# A minibinder for a Flavobacterium HPt domain-containing protein

Target sequence: MEKPNIEYINKLSRNEEVIKQKFIAVLKFELPIEVDAYYVSLHLKKWPQTMECIHKLKHKIAILGLENSYHLADEYEKSDPGSRKDLQLAFEKTLTLMLHFVNGI

Starting binder: SVEFEELVVKVFIPMVLRLIAFLEARAGGDEEIEAEIELLRRILEFSRREVRRLRRERRREERRQ

The two are predicted to dock like this:
């Protein structure tokens, strides 16, 4: 089972601790906002807005090293209404995992 | 797997730009914040050069195949 990690953040910050901490701070700030926007748009049944939220969130999924979850999020973003429920459930499980991880680093 | 070039272009560079914008909004003439912005701009430029290098290498590899 894949687990979230900061290996990509470490590589991209070029081992500059100050820069690494800035990226972590950006994640800590942006992730809850983007997750909330996803749920708000989803509950209001505004799918184009929900797709934008999924698009932003899949990028954070990628930076946290969750490659399988990234592909699932991409599939969810492109999904038809009839096939969407299982993708939604798995995606939302990933969001919970990410929030927990980001809060603990 | 996610290719490193794609991650840099689609995720890292936009995140650096957002961080710069966040710091610029809060700088208010603070010299330490301005120095952090400058460091991020240098990292941004380096990242852009690396993307160009990786794209050139991929094109060479494709021609050999």
């Amino acid at each position: 089972m894949e687990k979230p990690n900061i290996e990509y953040i470490n590589k991209l910050s070029r081992n500059e601790e100050v820069i690494k901490q800035k990226f972590i701070a950006v994640l800590k700030f942006e992730l809850p906002i983007e997750v909330d926007a996803y749920y708000v748009s989803l509950h209001l049944k505004k799918w184009p807005q929900t797709m934008e939220c999924i698009h932003k969130l899949k990028h954070k999924i990628a930076i946290l090293g969750l490659e399988n979850s990234y592909h699932l999020a991409d599939e969810y973003e492109k999904s038809d209404p009839g096939s969407r429920k299982d993708l939604q459930l798995a995606f939302e499980k990933t969001l919970t995992l990410m929030l927990h991880f980001v809060n603990g680093i | 797997s996610v290719e490193f070039e794609e991650l840099v272009v689609k995720v890292f560079i936009p995140m650096v730009l957002r961080l710069i914008a966040f710091l610029e909004a809060r700088a208010g003439g603070d010299e330490e914040i301005e120095a952090e912005i400058e460091l991020l701009r240098r990292i941004l430029e380096f990242s852009r050069r690396e993307v160009r290098r990786l794209r050139r290498e991929r094109r060479r590899e494709e021609r050999r195949q």

All structures and outcomes here are computed predictions rather than measurements, and real binding may differ.

## The margins of the interface

Problem: Binder Lys10 grazes target His59, and binder Phe22 has no steady partner. With Lys10 to Ala and Phe22 to Lys, both in helix 1, is the modelled complex more or less stable?

Solution: About equally stable. Ala10 still grazes target His59 and Lys22 brushes target Phe29, so both seem peripheral. Only improvements are carried forward, so the start remains the best design so far.

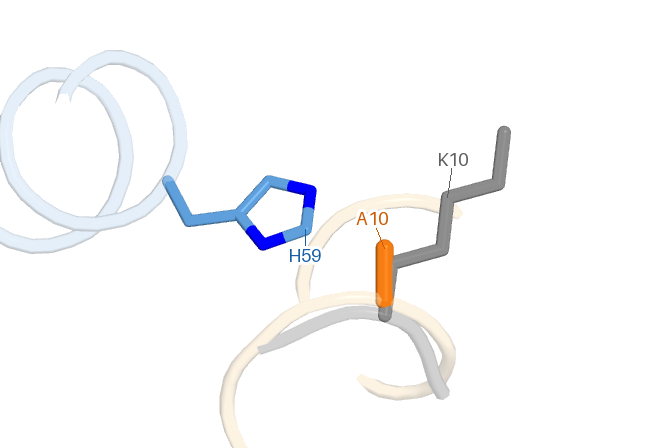
Lys10 to Ala beside target His59, with the old side chain gray, the new one orange and target residues blue. Throughout, dashed lines are the polar contacts of just the one model drawn; some don't hold up in repeat predictions, and the text doesn't count them.

Problem: Neither the binder's loop residue Asp30 nor Glu62 in helix 2 steadily touches the target. Gain, loss or no change from Asp30 to Asn and Glu62 to Arg?

Solution: No predicted change. The replacements find no partners either, so charge here probably matters little.

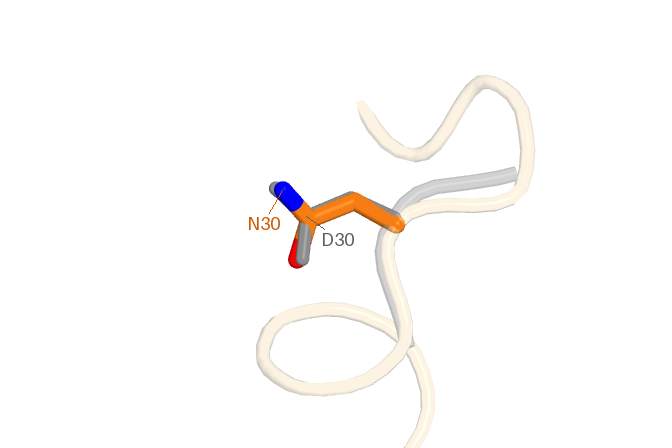
Asp30 to Asn, with the old binder laid onto the new pose and no target residue close enough to draw.

## The face of helix 1

Problem: Binder Ser1 skims target Glu67, while binder Leu7 rests against target Tyr8, Ala62 and Ile63. Do Ser1 to Arg and Leu7 to Trp weaken or strengthen predicted binding?

Solution: They weaken it, and the binder cannot be placed reliably. Tryptophan may not fit leucine's space, though either mutation could be responsible.

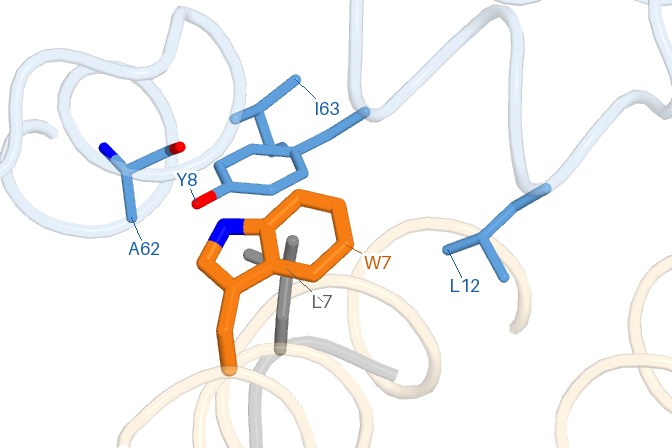
Leu7 to Trp among target Tyr8, Leu12, Ala62 and Ile63.

Problem: Binder Phe12 lies against target Leu12 and Phe23. Binder Arg18 forms a salt bridge with target Glu30, near the like charge of target Lys60. What is the expected effect of Phe12 to Tyr and Arg18 to Leu?

Solution: Much diminished binding is expected, with no dependable pose. Burying a hydroxyl among nonpolar groups and removing a salt bridge could each be costly.

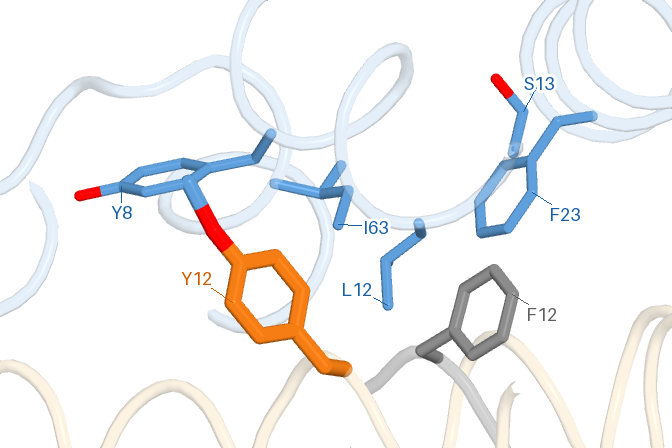
Phe12 to Tyr near target Tyr8, Leu12, Phe23 and Ile63.

## Where both helices meet the target

Problem: Binder Leu19 contacts target Lys22, Phe23 and Val26, and binder Phe46, in helix 2, leans on target Arg14. What happens with Leu19 to Ile and Phe46 to Tyr?

Solution: Predicted binding improves, making this candidate the best design so far. Both keep their partners, so the contacts don't explain the gain, and neither mutation can claim it alone.

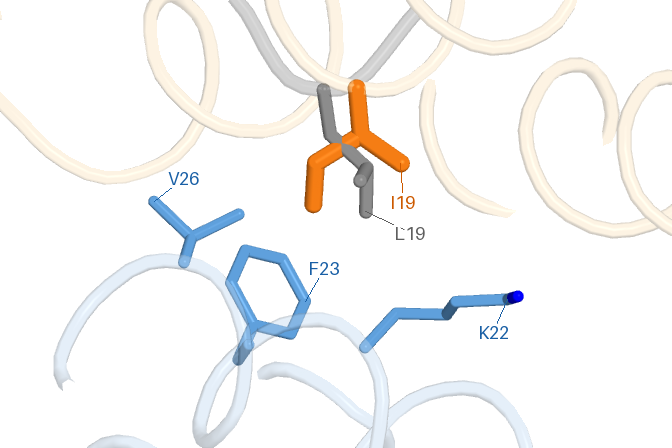
Leu19 to Ile against target Lys22, Phe23 and Val26.

Problem: In helix 2, binder Glu36 forms a salt bridge with target Lys22, and binder Leu39 touches target Ile19. Would Glu36 to Lys and Leu39 to Met make the modelled complex more or less stable?

Solution: Far less stable, and its arrangement becomes uncertain. Lysine facing lysine suggests repulsion, although methionine may contribute.

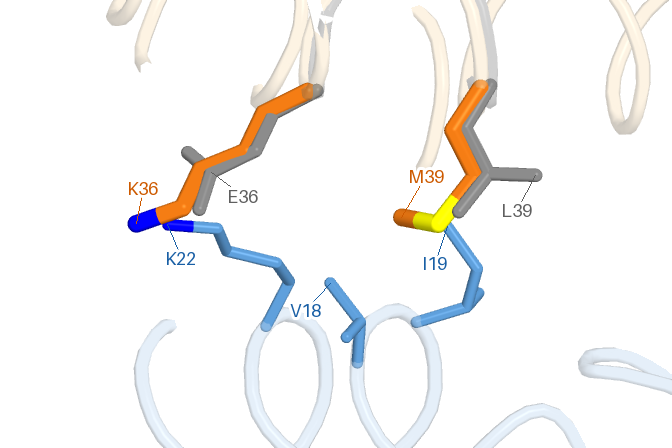
Glu36 to Lys and Leu39 to Met, laid onto the earlier pose beside target Val18, Ile19 and Lys22.

Problem: Binder Phe4, early in helix 1, covers target Tyr8, Lys11 and Leu12, while binder Arg18 pairs with target Glu30. Gain, loss or no change from Phe4 to Leu and Arg18 to Leu?

Solution: A large predicted loss, without a trustworthy pose. Both candidates carrying Leu18 fare badly, which casts suspicion on the missing salt bridge.

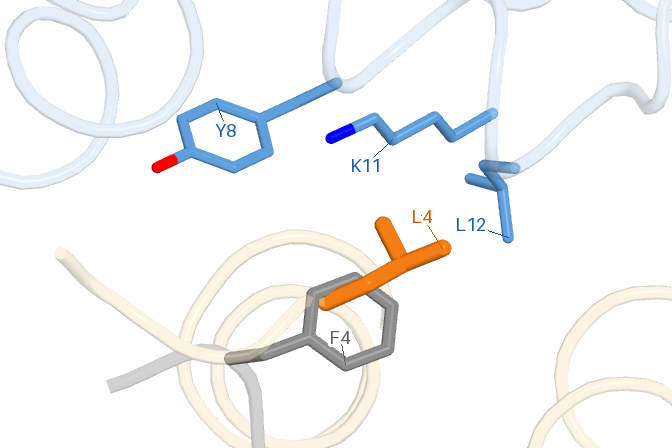
Phe4 to Leu beside target Tyr8, Lys11 and Leu12.

Problem: Binder Arg18 and Glu36 form salt bridges with target Glu30 and Lys22, respectively. Do Arg18 to Tyr and Glu36 to Asp weaken or strengthen modelled binding?

Solution: They weaken it. Asp36 keeps its bridge, Tyr18 lies against target Glu30 and hydrogen-bonds to it, and binder Tyr46 gains a hydrogen bond to target Arg14. Neutral tyrosine may be a poor substitute for arginine, but the shorter acid could also matter.

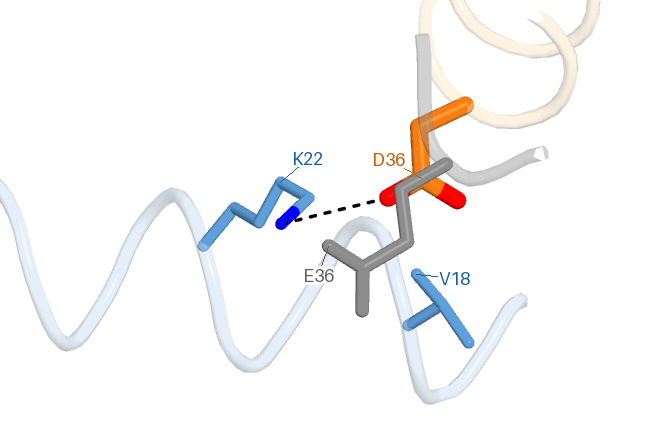
Glu36 to Asp near target Val18 and Lys22.

Problem: Binder Arg18 pairs with target Glu30, and binder Ile43, in helix 2, meets target Arg14 and Ile19. What should we expect from Arg18 to His and Ile43 to Phe?

Solution: Diminished binding is expected, and the placement is unreliable. Histidine is shorter and mostly uncharged, while phenylalanine may crowd its neighbors.

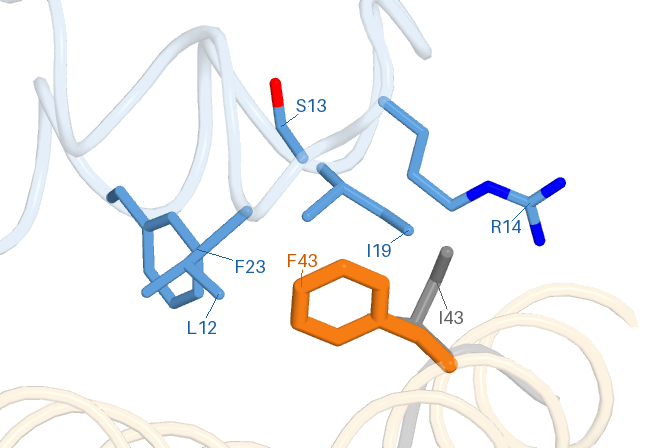
Ile43 to Phe near target Arg14, Ile19 and Phe23.

## The nonpolar patch and its borders

Problem: Binder Phe4 covers target Tyr8, Lys11 and Leu12, and binder Leu40, in helix 2, touches target Ile19. What happens with Phe4 to Asn and Leu40 to Phe?

Solution: Predicted binding deteriorates. Asn4 only brushes target Tyr8. Phe40 adds contact with target Lys22, and binder Glu6 hydrogen-bonds to target Tyr70, but these may not repay the lost nonpolar packing.

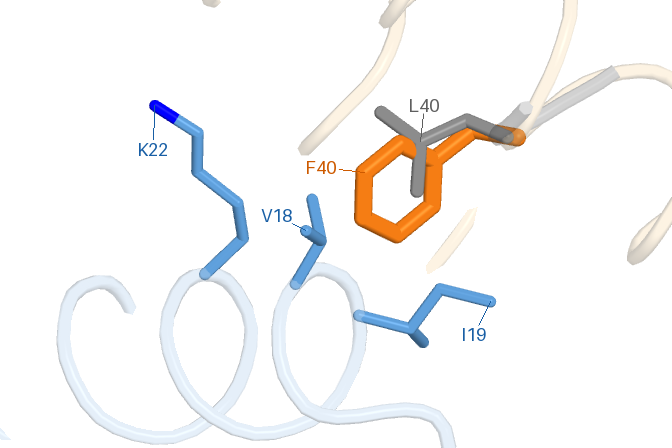
Leu40 to Phe beside target Val18, Ile19 and Lys22.

Problem: In helix 1, binder Val11 meets target His59 and Ile63, and binder Ile19 meets target Lys22, Phe23 and Val26. With Val11 to Phe and Ile19 to Gln, is the modelled complex more or less stable?

Solution: Less stable. Phe11 also reaches target Lys60, but Gln19 loses target Phe23, and helix 2's contacts shift. Polar glutamine probably suits this greasy surface poorly, though the larger ring may share the blame.

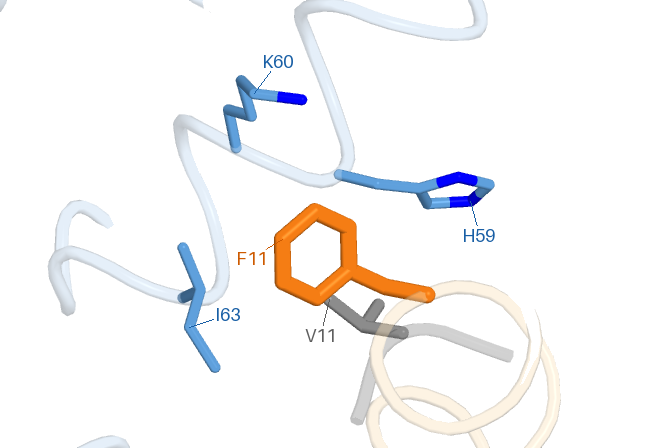
Val11 to Phe against target His59, Lys60 and Ile63.

Problem: Binder Met15, midway along helix 1, spans target Phe23, Val26 and Leu27, and binder Ile19 adjoins it on target Lys22, Phe23 and Val26. Gain, loss or no change from Met15 to His and Ile19 to Phe?

Solution: A large predicted loss, leaving no credible pose. Two rigid rings, one polar, may fit badly where aliphatic chains sat.

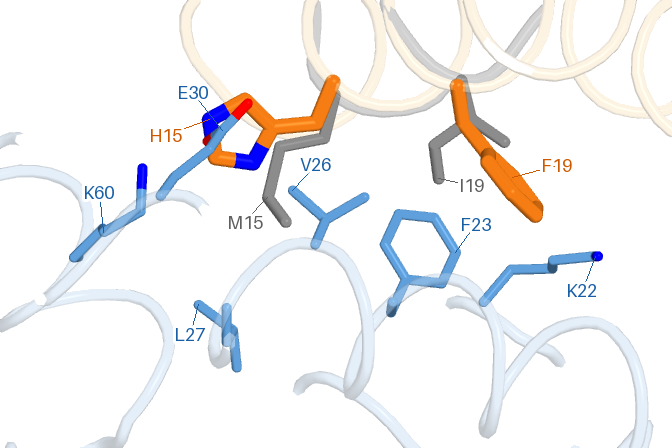
Met15 to His and Ile19 to Phe, laid onto the earlier pose near target Lys22, Phe23, Val26 and Leu27.

Problem: Binder Phe12 sits against target Leu12 and Phe23. Does Phe12 to Leu weaken or strengthen predicted binding?

Solution: It weakens it, although both partners remain. This lone mutation suggests that being nonpolar is not enough: the larger, flat ring probably fills the space better.

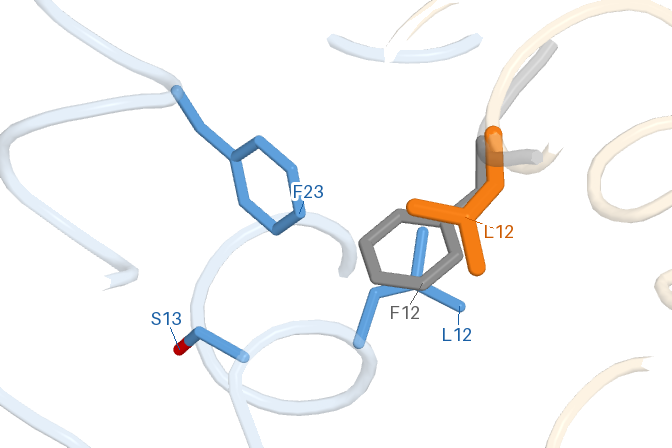
Phe12 to Leu beside target Leu12, Ser13 and Phe23.

Problem: Binder Leu7 touches target Tyr8, Ala62 and Ile63, and binder Met15 touches target Phe23, Val26 and Leu27. What is the expected effect of Leu7 to Ile and Met15 to Glu?

Solution: Binding is expected to diminish, and the pose is doubtful. A charge on a nonpolar patch is the likelier cause, but isoleucine's different branching could count too.

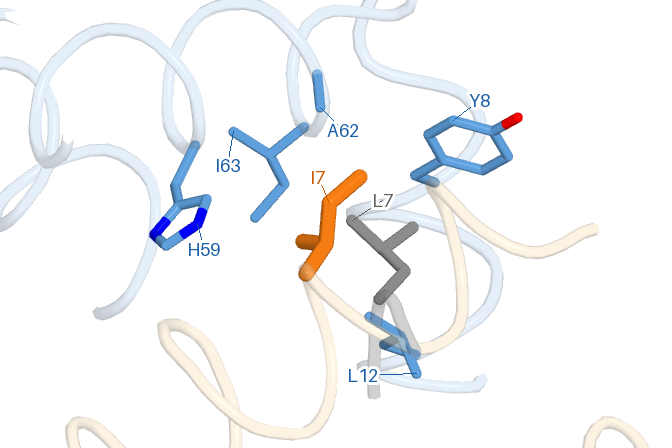
Leu7 to Ile among target Tyr8, Ala62 and Ile63.

## Around target Lys22 and His59

Problem: Binder Glu36 lies against target Lys22 and forms a salt bridge with it. What happens with Glu36 to Trp?

Solution: Predicted binding deteriorates sharply, with no reliable placement. The bulky ring probably fits poorly and offers lysine no good hydrogen-bond acceptor.

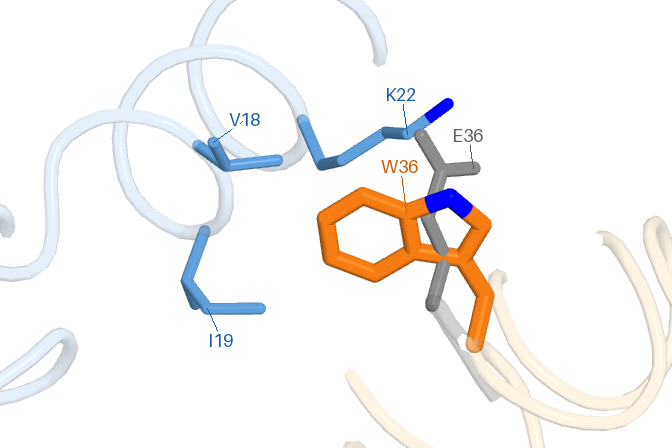
Glu36 to Trp near target Val18, Ile19 and Lys22.

Problem: Binder Val16, in helix 1, contacts target Phe23, and binder Glu36 pairs with target Lys22. Would Val16 to Ala and Glu36 to Gln make the modelled complex more or less stable?

Solution: Far more stable, and this becomes the best design so far. Ala16 scarcely reaches target Phe23, while Gln36 hydrogen-bonds to target Lys22 and rests on target Val18. The salt bridge is thus dispensable here. A smaller residue at 16 may let the helices settle closer, but the two effects cannot be separated.

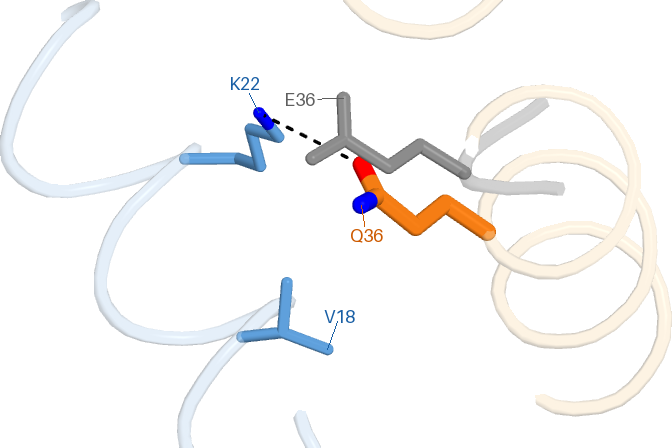
Glu36 to Gln beside target Val18 and Lys22.

Problem: Binder Pro14, within helix 1, makes no steady target contact. Gain, loss or no change from Pro14 to Arg?

Solution: A predicted gain, and the mutation joins the best design so far. The new arginine merely grazes target His59. Binder Ser1 now hydrogen-bonds to target Glu67 instead of His71, binder Phe4 trades target Lys11 for Ala62, and binder Val2 leaves target Tyr70. Proline disrupts helical hydrogen bonding, so removing it may let the helix seat better.

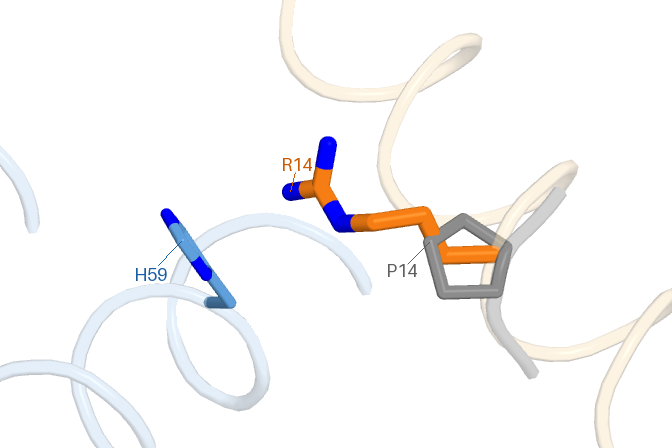
Pro14 to Arg near target His59.

Problem: Binder Val9, in helix 1, touches target Leu12. Binder Gln36 rests on target Val18 and Lys22, hydrogen-bonding to the latter. Do Val9 to Ser and Gln36 to His weaken or strengthen predicted binding?

Solution: Neither; it holds about steady, so the best design so far stands. Ser9 only skims target Leu12, and binder Phe12 picks up target Ser13. His36 keeps glutamine's contacts, suggesting that another neutral acceptor can serve.

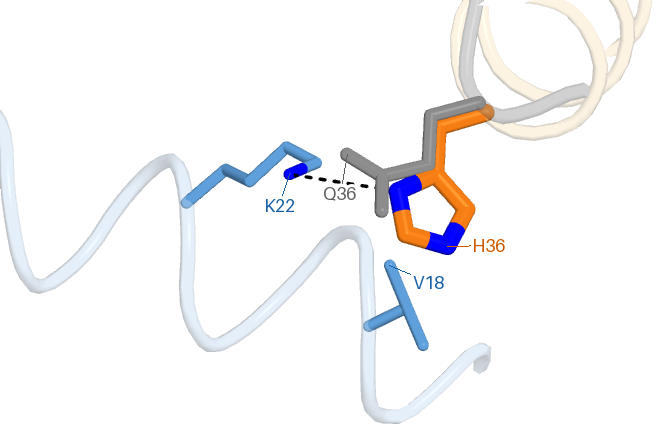
Gln36 to His beside target Val18 and Lys22.

## Near target Tyr70 and Arg14

Problem: Binder Phe4 now contacts target Tyr8, Ala62, Gly65, Glu67 and Tyr70, and binder Tyr46 contacts target Leu12 and Arg14. What should we expect from Phe4 to Leu and Tyr46 to Glu?

Solution: Little effect on binding is expected, and neither mutation is kept. Leu4 retains only target Glu67 and Tyr70, while Glu46 loses target Leu12 but forms a salt bridge with target Arg14. That bridge may offset the reduced packing.

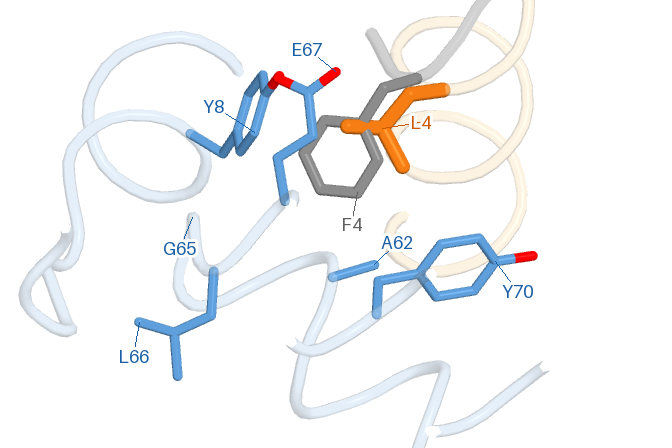
Phe4 to Leu near target Tyr8, Ala62, Glu67 and Tyr70.

## The whole interface

The best design overall carries Pro14 to Arg, Val16 to Ala, Leu19 to Ile, Glu36 to Gln and Phe46 to Tyr. It is predicted to bind far better than the start, with a confidently modelled interface.

Final binder: SVEFEELVVKVFIRMALRIIAFLEARAGGDEEIEAQIELLRRILEYSRREVRRLRRERRREERRQ

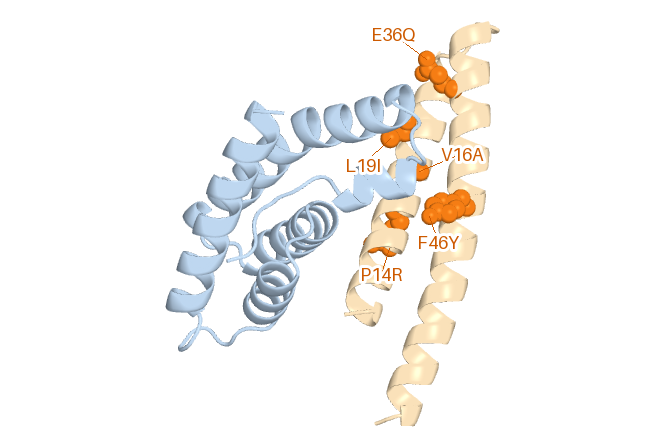
The final complex, with the target pale blue, the binder pale orange and side chains that differ from the start as orange spheres.

What does this target want? The predictions favor a proline-free helix 1 with a nonpolar face: binder Val11, Phe12, Met15 and Ile19 over target Leu12, Phe23, Val26, Leu27 and Ile63. Nearby, they favor a nonpolar residue at binder position 4 and keeping Leu7. From helix 2, binder Leu39, Leu40 and Ile43 cover target Ile19.

At the borders, they favor glutamine or histidine at binder position 36 facing target Lys22, accompanied by a small Ala16, and tyrosine or perhaps glutamate at 46 facing target Arg14. Binder Arg18 opposite target Glu30 looks worth keeping, since every candidate replacing it fares worse, though always with a second mutation.

The predictions disfavor leucine at binder position 12 and tryptophan at 36. Less certainly, because the evidence comes from paired mutations, they disfavor lysine at 36, polar or charged residues at 4, 15 and 19, and bulky rings at 7, 11, 19, 40 and 43.